# Antibody substitutions against an endolysin glycoside hydrolase

Target, an endolysin glycoside hydrolase: MIDIKKYLSALNIDSSWESILKKYLLAYNITKEKDIKMFLAQTSHESLSYKRLEESFKYRPEVLIKVFPKYFKTLEDAKDILSRGDEALANRVYGGRLGNNFDEGYKYRGRGIIQLTGKSNYIYYGKLLNIDLVNNPDWLLERNVAVNVACCYWINRGLLGIDDIRKATKKINGGYNGLEDRIKRYKKIENL

Starting antibody Fv, numbered sequentially along each chain: VH: QVHLVQSGAEVKEPGSSVTVSCKASGGDFDVMAISWVRQAPGQGLEWMGGIDLLINMVTSAQRFQGRVTFTADESTTTVYMDLSSLRSDDTAVYYCARVLREKLPPSRGIDPDGLDSWGQGTLVTVSS VL: EIVMTQSPATLSLSSGERATLSCRASRSVNRELAWYQQKPGQAPRLLIYDISFLATGFSARFAGSGSGTEFTLTISSLQSEDSAIYYCQQYHDPKGWTFGQGTKVEIK

The predicted pose of the binder on its target:
Amino acid sequence: MIDIKKYLSALNIDSSWESILKKYLLAYNITKEKDIKMFLAQTSHESLSYKRLEESFKYRPEVLIKVFPKYFKTLEDAKDILSRGDEALANRVYGGRLGNNFDEGYKYRGRGIIQLTGKSNYIYYGKLLNIDLVNNPDWLLERNVAVNVACCYWINRGLLGIDDIRKATKKINGGYNGLEDRIKRYKKIENL
Amino acid sequence: QVHLVQSGAEVKEPGSSVTVSCKASGGDFDVMAISWVRQAPGQGLEWMGGIDLLINMVTSAQRFQGRVTFTADESTTTVYMDLSSLRSDDTAVYYCARVLREKLPPSRGIDPDGLDSWGQGTLVTVSS
Amino acid sequence: EIVMTQSPATLSLSSGERATLSCRASRSVNRELAWYQQKPGQAPRLLIYDISFLATGFSARFAGSGSGTEFTLTISSLQSEDSAIYYCQQYHDPKGWTFGQGTKVEIK
Repeated sequence: MIDIKKYLSALNIDSSWESILKKYLLAYNITKEKDIKMFLAQTSHESLSYKRLEESFKYRPEVLIKVFPKYFKTLEDAKDILSRGDEALANRVYGGRLGNNFDEGYKYRGRGIIQLTGKSNYIYYGKLLNIDLVNNPDWLLERNVAVNVACCYWINRGLLGIDDIRKATKKINGGYNGLEDRIKRYKKIENL
Repeated sequence: QVHLVQSGAEVKEPGSSVTVSCKASGGDFDVMAISWVRQAPGQGLEWMGGIDLLINMVTSAQRFQGRVTFTADESTTTVYMDLSSLRSDDTAVYYCARVLREKLPPSRGIDPDGLDSWGQGTLVTVSS
Repeated sequence: EIVMTQSPATLSLSSGERATLSCRASRSVNRELAWYQQKPGQAPRLLIYDISFLATGFSARFAGSGSGTEFTLTISSLQSEDSAIYYCQQYHDPKGWTFGQGTKVEIK
């Protein structure tokens, strides 16, 4: 297994993650240098360098309209939903989707270093790992579970062997959301 | 904007097979999901199944299992529907359509949101 | 399989009137419901998705509502170009997407 300390440092990922990452990268046979670099770049994007393991619903109203233009058309609507709190906002945008009941959007919000979102995904990866994520969604905030689920996701979505950042991004999110930041992070470690 | 162009009309004998092609342009083919829907003359819409290129999964509606196959050729950005053991009640217009998928930021969630781009349709007539 | 039932079969109204089309699912489809407009000789067009979200290229005269098993398409002021067959469709069951049988809207 190659030394990942220099990658973590370059990505501003706290060194306390090193032993957990090595454990699960080895367990899932994510050991080729290109695969490790791609994994770290993408997961660091999703988690703000492993600093945000839980999705934030704290938006300025004008940003909320840009992020969720399907659900919010006016500043008045955006201000109204923000005044009703995080659960109301999350249920508006995720309720009745991703396998959630209408009141479950907040319960199954994004968590972990891969930002697993939606009841169907919590059930699916919970079953694959024999971890009761659907009844204990906050377990994804624990570092070992976060890394375990992220590695499982990586294998399950067929991301091994992909060294093209654009192709990997499409496999993760079906498009190019966040591509500029993902490229920036990958370039920080690409030639180390 | 995704654009879907289908192969031309066909006349087939009972017991034979048909292949309908659907060429995609204007999008990212390697992450598309394409459904097939047929419509018999004067009738409603019937979903047949499709192919999801993001996860490399093929799904067939149960009533067509064993008779329908969906494939794709990335080099030509074309999907194919093959229907075998044709009978007179397979006479229909066959449509390909792209599955609209919403990525919910910042999430990993990708859900279908209906069929937003349709091919022009291919009439398959099964003679008696 | 999830059965989608539309009513009425035909809706014949004057220009400018409000049309209300009903769609019922045999069991809950959450929010995974779409409406399509189909004119003679044309492919269907996506009109409404996720119950209430208007597809690109359609007037705000079209509105979708409902939840779970009961859904409504409303056309607030019928125009001559709205004469078509309208289908609802569930995409909740990934192995069995189904359409309603359609409602034909006619302008008198």

Every structure and binding outcome described here was computed, not measured.

## Round 1: heavy-chain valine 31 to threonine

Val31, in CDR-H1, rested against the target's Lys170. Threonine was predicted to diminish binding. No reliable complex emerged, but a hydroxyl may suit lysine's hydrocarbon stem less well than a methyl does.

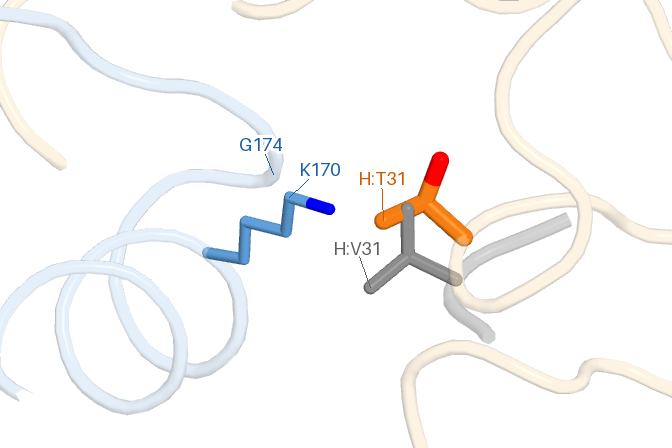
Heavy-chain valine 31 (gray) to threonine (orange), with target Lys170 and Gly174 (blue). Throughout, dashed lines are the polar contacts of just the one model drawn; the description keeps to bonds found in a majority of the models.

## Round 2: heavy-chain glutamate 102 to arginine

Glu102, in CDR-H3, formed salt bridges with the target's Lys70 and Arg97. The predicted effect was negative, and the binding mode became uncertain. Reversing the charge probably turned attraction into repulsion.

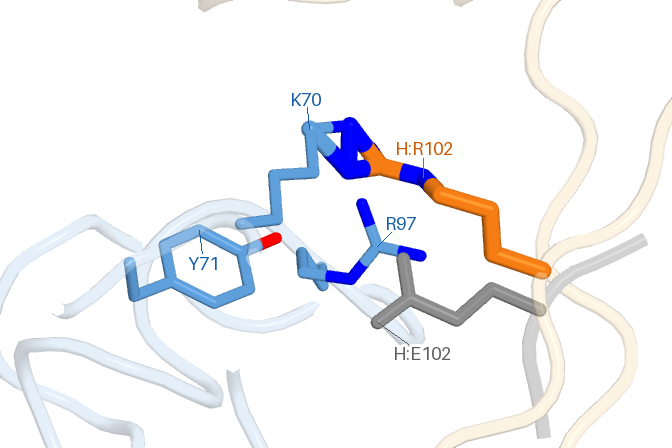
Heavy-chain glutamate 102 to arginine, with target Lys70, Tyr71 and Arg97.

## Round 3: heavy-chain glycine 109 to aspartate

Gly109, in CDR-H3, grazed the target's Leu98 and Asn121. The aspartate variant was predicted to bind more weakly and could not be placed reliably. A carboxylate may be costly to bury here.

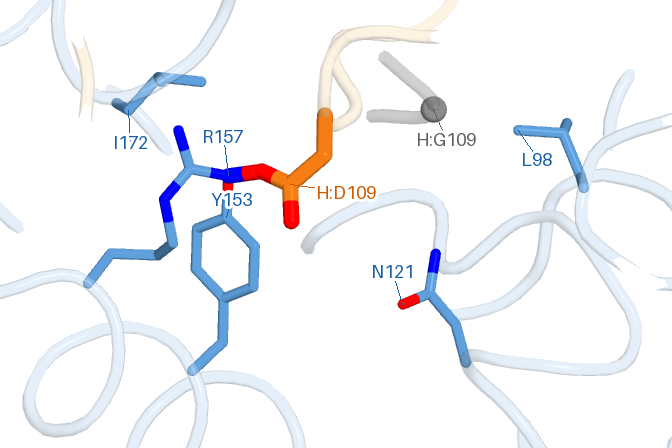
Heavy-chain glycine 109 to aspartate, with target Leu98, Asn121, Tyr153, Arg157 and Ile172.

## Round 4: heavy-chain leucine 54 to glycine

Leu54, in CDR-H2, leaned on the target's Lys171. Glycine was predicted to diminish binding, leaving no dependable model of the complex. Deleting the side chain presumably cost nonpolar contact and loosened the loop.

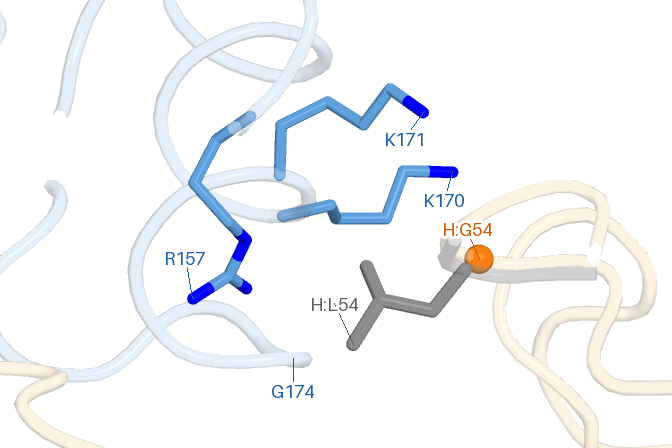
Heavy-chain leucine 54 to glycine, overlaid on the parent's pose, with target Arg157, Lys170, Lys171 and Gly174.

## Round 5: heavy-chain lysine 103 to glutamate

Lys103, in CDR-H3, brushed the target's Asn173 and Asn177. Glutamate had a negative predicted effect. The complex was poorly defined, and such faint original contacts do not explain the loss.

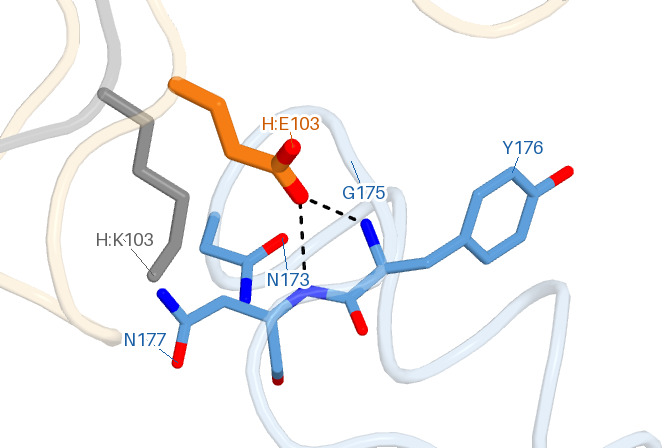
Heavy-chain lysine 103 to glutamate, with target Asn173, Gly175, Tyr176 and Asn177.

## Round 6: heavy-chain arginine 108 to lysine

Arg108, in CDR-H3, made only glancing contact with the target's Gln115, Thr117 and Ile172. Lysine left predicted binding about the same, so the parent sequence stayed. It lay against Thr117, while heavy-chain Ser107 reached the target's Asn173 and Asn177. One long, positive side chain apparently served as well as another.

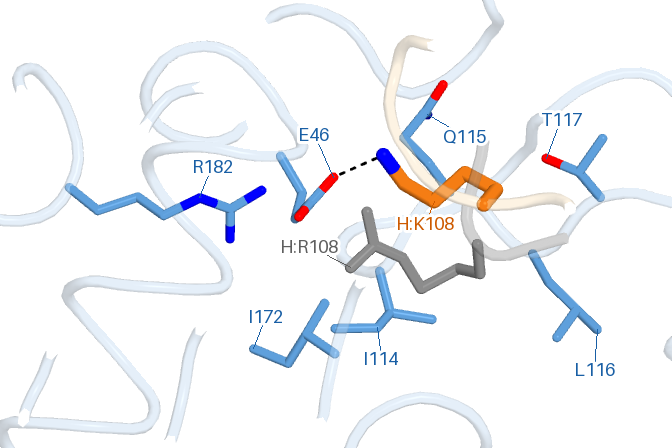
Heavy-chain arginine 108 to lysine, with target residues including Glu46, Gln115, Thr117 and Ile172.

## Round 7: heavy-chain isoleucine 55 to leucine

Ile55, in CDR-H2, skimmed the target's Arg157. Leucine was predicted to boost binding and entered the parent sequence. It settled against Arg157, perhaps because branching farther from the backbone gave a closer fit to arginine's stem.

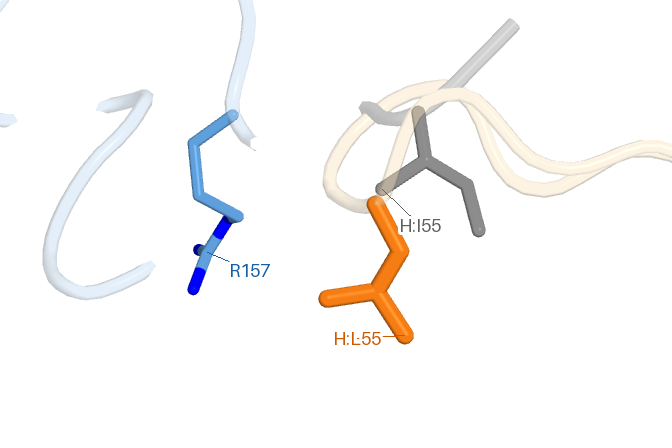
Heavy-chain isoleucine 55 to leucine, with target Arg157.

## Round 8: heavy-chain valine 31 to isoleucine and serine 107 to glycine

Val31 now touched the target's Lys170 and Gly174, while Ser107, in CDR-H3, had no consistent partner. Together, the substitutions were predicted to diminish binding and were dropped.

Ile31 kept valine's contacts, and Gly107 grazed target residues Ile114 through Thr117. Heavy-chain Glu102 lost its packing against the target's Arg97, and light-chain Arg31 came close to that like charge. Glycine may have loosened the loop, but neither substitution could be blamed alone.

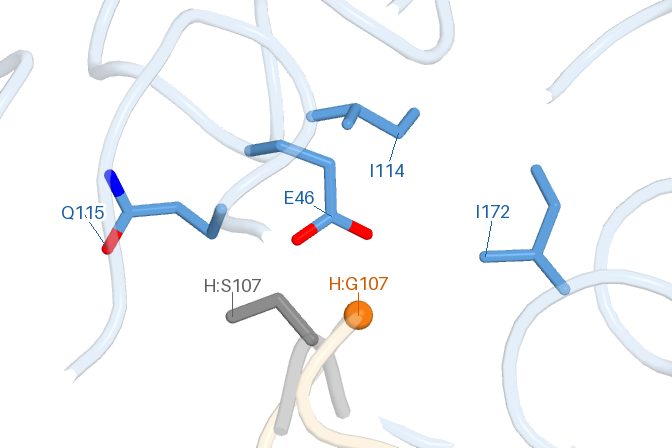
Heavy-chain serine 107 to glycine, with target Glu46, Ile114, Gln115 and Ile172.

## Round 9: heavy-chain proline 112 to tryptophan

Pro112, in CDR-H3, had only marginal contact with the target's Arg97. Tryptophan was predicted to diminish binding sharply, and no trustworthy complex emerged. Proline's rigid ring may have shaped the loop in a way the bulky indole could not.

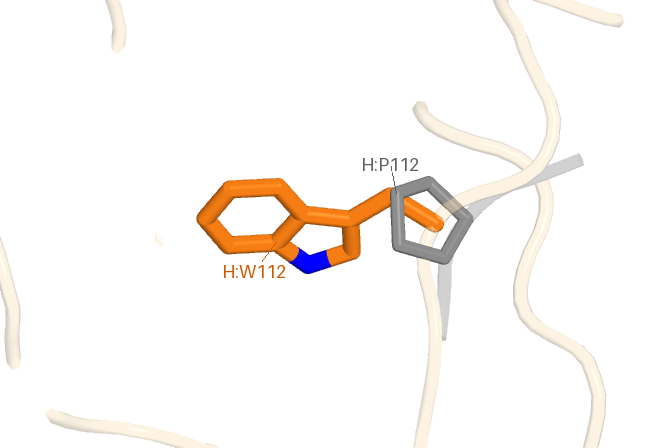
Heavy-chain proline 112 to tryptophan, with no target residue near enough to draw.

## Round 10: heavy-chain lysine 103 to proline

In the current parent sequence, Lys103 had no lasting target contact. The proline variant was predicted to bind more weakly.

Pro103 met the target's Gly174, but heavy-chain Asp30 switched its salt bridge from target Lys170 to Lys167, and heavy-chain Glu102 lost packing against Arg97. Since glutamate also fared poorly, lysine may help through its charge or its influence on loop shape.

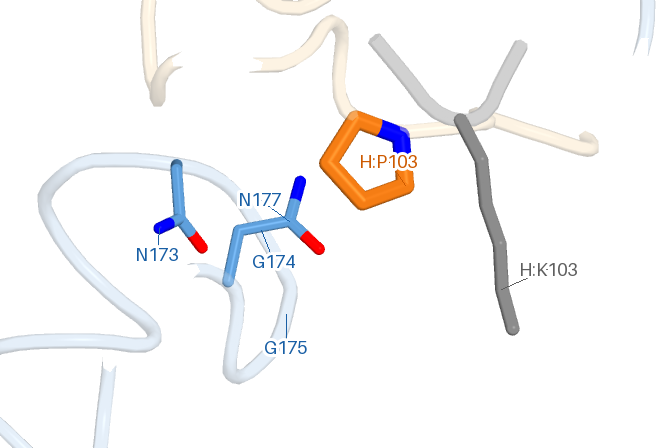
Heavy-chain lysine 103 to proline, with target Asn173, Gly174, Gly175 and Asn177.

## Round 11: heavy-chain aspartate 111 to serine and light-chain histidine 92 to serine

Asp111, in CDR-H3, lay against the target's Arg97 and Leu98, forming a salt bridge with the former and a hydrogen bond to the latter's backbone. His92, in CDR-L3, had no regular partner. The predicted effect was positive, and both serines were carried forward.

Ser111 only brushed those target residues, and Ser92 made no stable contact. Heavy-chain Glu102 traded packing on the target's Arg97 for Tyr71, while light-chain Arg31 approached Arg97. These contacts do not readily explain the gain, and neither substitution was tested alone.

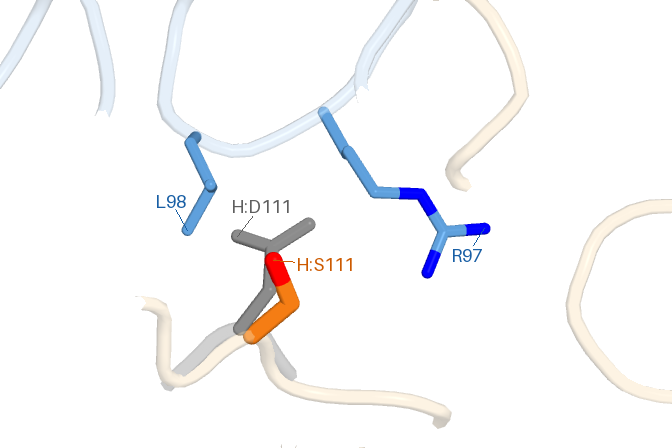
Heavy-chain aspartate 111 to serine, with target Arg97 and Leu98.

## Round 12: heavy-chain arginine 108 to isoleucine

Arg108 by now formed a salt bridge with the target's Glu46 and hydrogen bonds with Gln115. The isoleucine variant was predicted to bind more tightly and became the parent sequence.

Ile108 nestled against the target's Ile114, Leu116 and Tyr153, and its backbone hydrogen-bonded to Asn121. Heavy-chain Pro106 gained contact with target Tyr94 and Thr117, and heavy-chain Val31 with Gly174, although Glu102 lost packing against Lys70. Filling this hydrophobic patch probably outweighed the lost salt bridge, which would also explain why lysine offered no advantage.

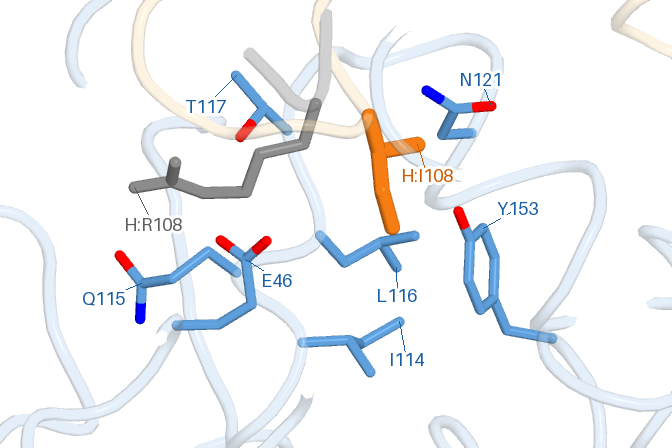
Heavy-chain arginine 108 to isoleucine, with target residues including Glu46, Ile114, Leu116, Asn121 and Tyr153.

## Round 13: heavy-chain serine 107 to glycine

Ser107 now hydrogen-bonded to the target's Glu46 and Arg182 and sat against Ile172 and Asn173. Glycine was predicted to diminish binding, so serine stayed.

Gly107 kept only faint contacts, though light-chain Asn30 gained a hydrogen bond to the backbone of target Asn100. Losing the hydroxyl likely mattered, and extra flexibility could have contributed both here and in round 8.

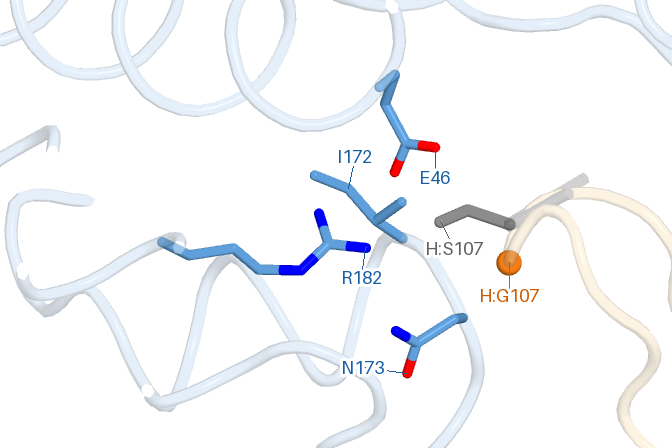
Heavy-chain serine 107 to glycine, with target Glu46, Ile172, Asn173 and Arg182.

## Round 14: heavy-chain glycine 109 to alanine

Gly109 lightly touched the target's Leu98 and Thr117. Alanine was predicted to boost binding and was kept.

Ala109 pressed against Thr117, and neighboring Ile108 added contacts with target Thr117 and Asn121. Heavy-chain Glu102 regained its packing against Lys70, while Pro106 lost contact with target Glu55. A methyl probably filled a small gap and steadied the loop without the charge that aspartate had brought.

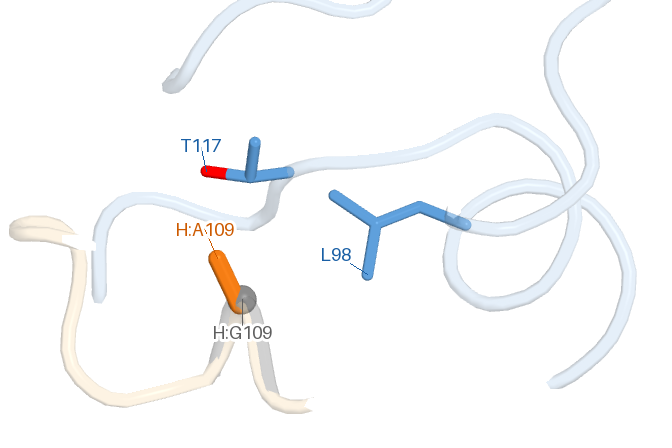
Heavy-chain glycine 109 to alanine, with target Leu98 and Thr117.

## Round 15: heavy-chain aspartate 30 to leucine and light-chain arginine 31 to serine

Asp30, in CDR-H1, formed a salt bridge with the target's Lys170. Arg31, in CDR-L1, touched target Gly96 and Phe102, shared a backbone hydrogen bond with Gly96 and sat near the positive Arg97. The predicted effect was roughly neutral, and the parent sequence was retained.

Leu30 lay along the target's Lys167, Lys170 and Lys171. Ser31 kept the backbone bond but shed both the packing and the like-charge encounter. Heavy-chain Asn56 exchanged a hydrogen bond to target Arg157's backbone for packing. Gains and losses may have canceled.

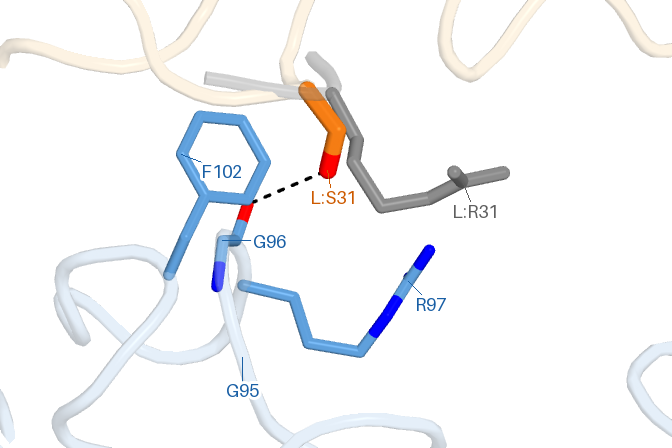
Light-chain arginine 31 to serine, with target Gly95, Gly96, Arg97 and Phe102.

## The resulting design

The best design came from round 14. It carried heavy-chain Leu55, Ile108, Ala109 and Ser111 plus light-chain Ser92, and was predicted, with a confidently modelled interface, to bind far more tightly than the starting antibody.

Its sequence: VH: QVHLVQSGAEVKEPGSSVTVSCKASGGDFDVMAISWVRQAPGQGLEWMGGIDLLLNMVTSAQRFQGRVTFTADESTTTVYMDLSSLRSDDTAVYYCARVLREKLPPSIAISPDGLDSWGQGTLVTVSS VL: EIVMTQSPATLSLSSGERATLSCRASRSVNRELAWYQQKPGQAPRLLIYDISFLATGFSARFAGSGSGTEFTLTISSLQSEDSAIYYCQQYSDPKGWTFGQGTKVEIK

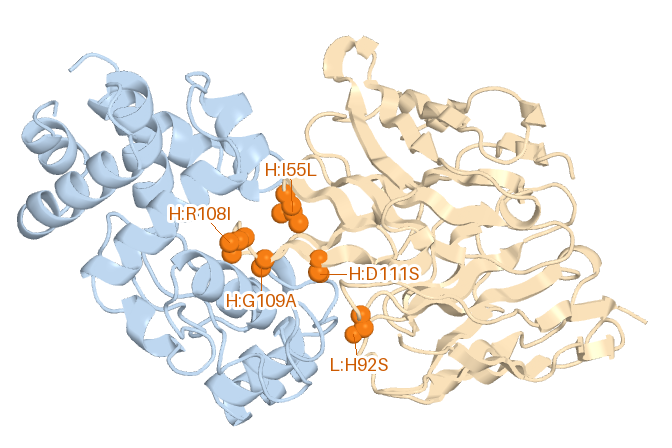
The final complex, with the target pale blue, the antibody pale orange and substituted side chains as orange spheres.

## What this target wants

The predictions favor an interface centered on heavy-chain CDR-H3. Position 108 suits a hydrophobic side chain facing the target's Leu116 and Tyr153, position 109 a small nonpolar one against Thr117, and position 107 a hydroxyl for Glu46 and Arg182. Heavy-chain Leu104, Pro105 and Pro106 cover the target's aromatic Phe68 and Tyr94.

The target's Lys70 and Arg97 call for acidic partners, supplied by heavy-chain Glu102 and Asp113 and light-chain Asp50, although the acid at heavy-chain 111 appeared dispensable. Around the stems of target Arg157, Lys170 and Lys171, the models favor nonpolar contact from heavy-chain Val31, Leu54 and Leu55.

In the heavy chain, the predictions argue against a positive charge at 102, an acid at 109, threonine at 31, glycine at 54 or 107, and tryptophan in place of Pro112. They also favor keeping Lys103, a reminder that residues with little target contact can still matter.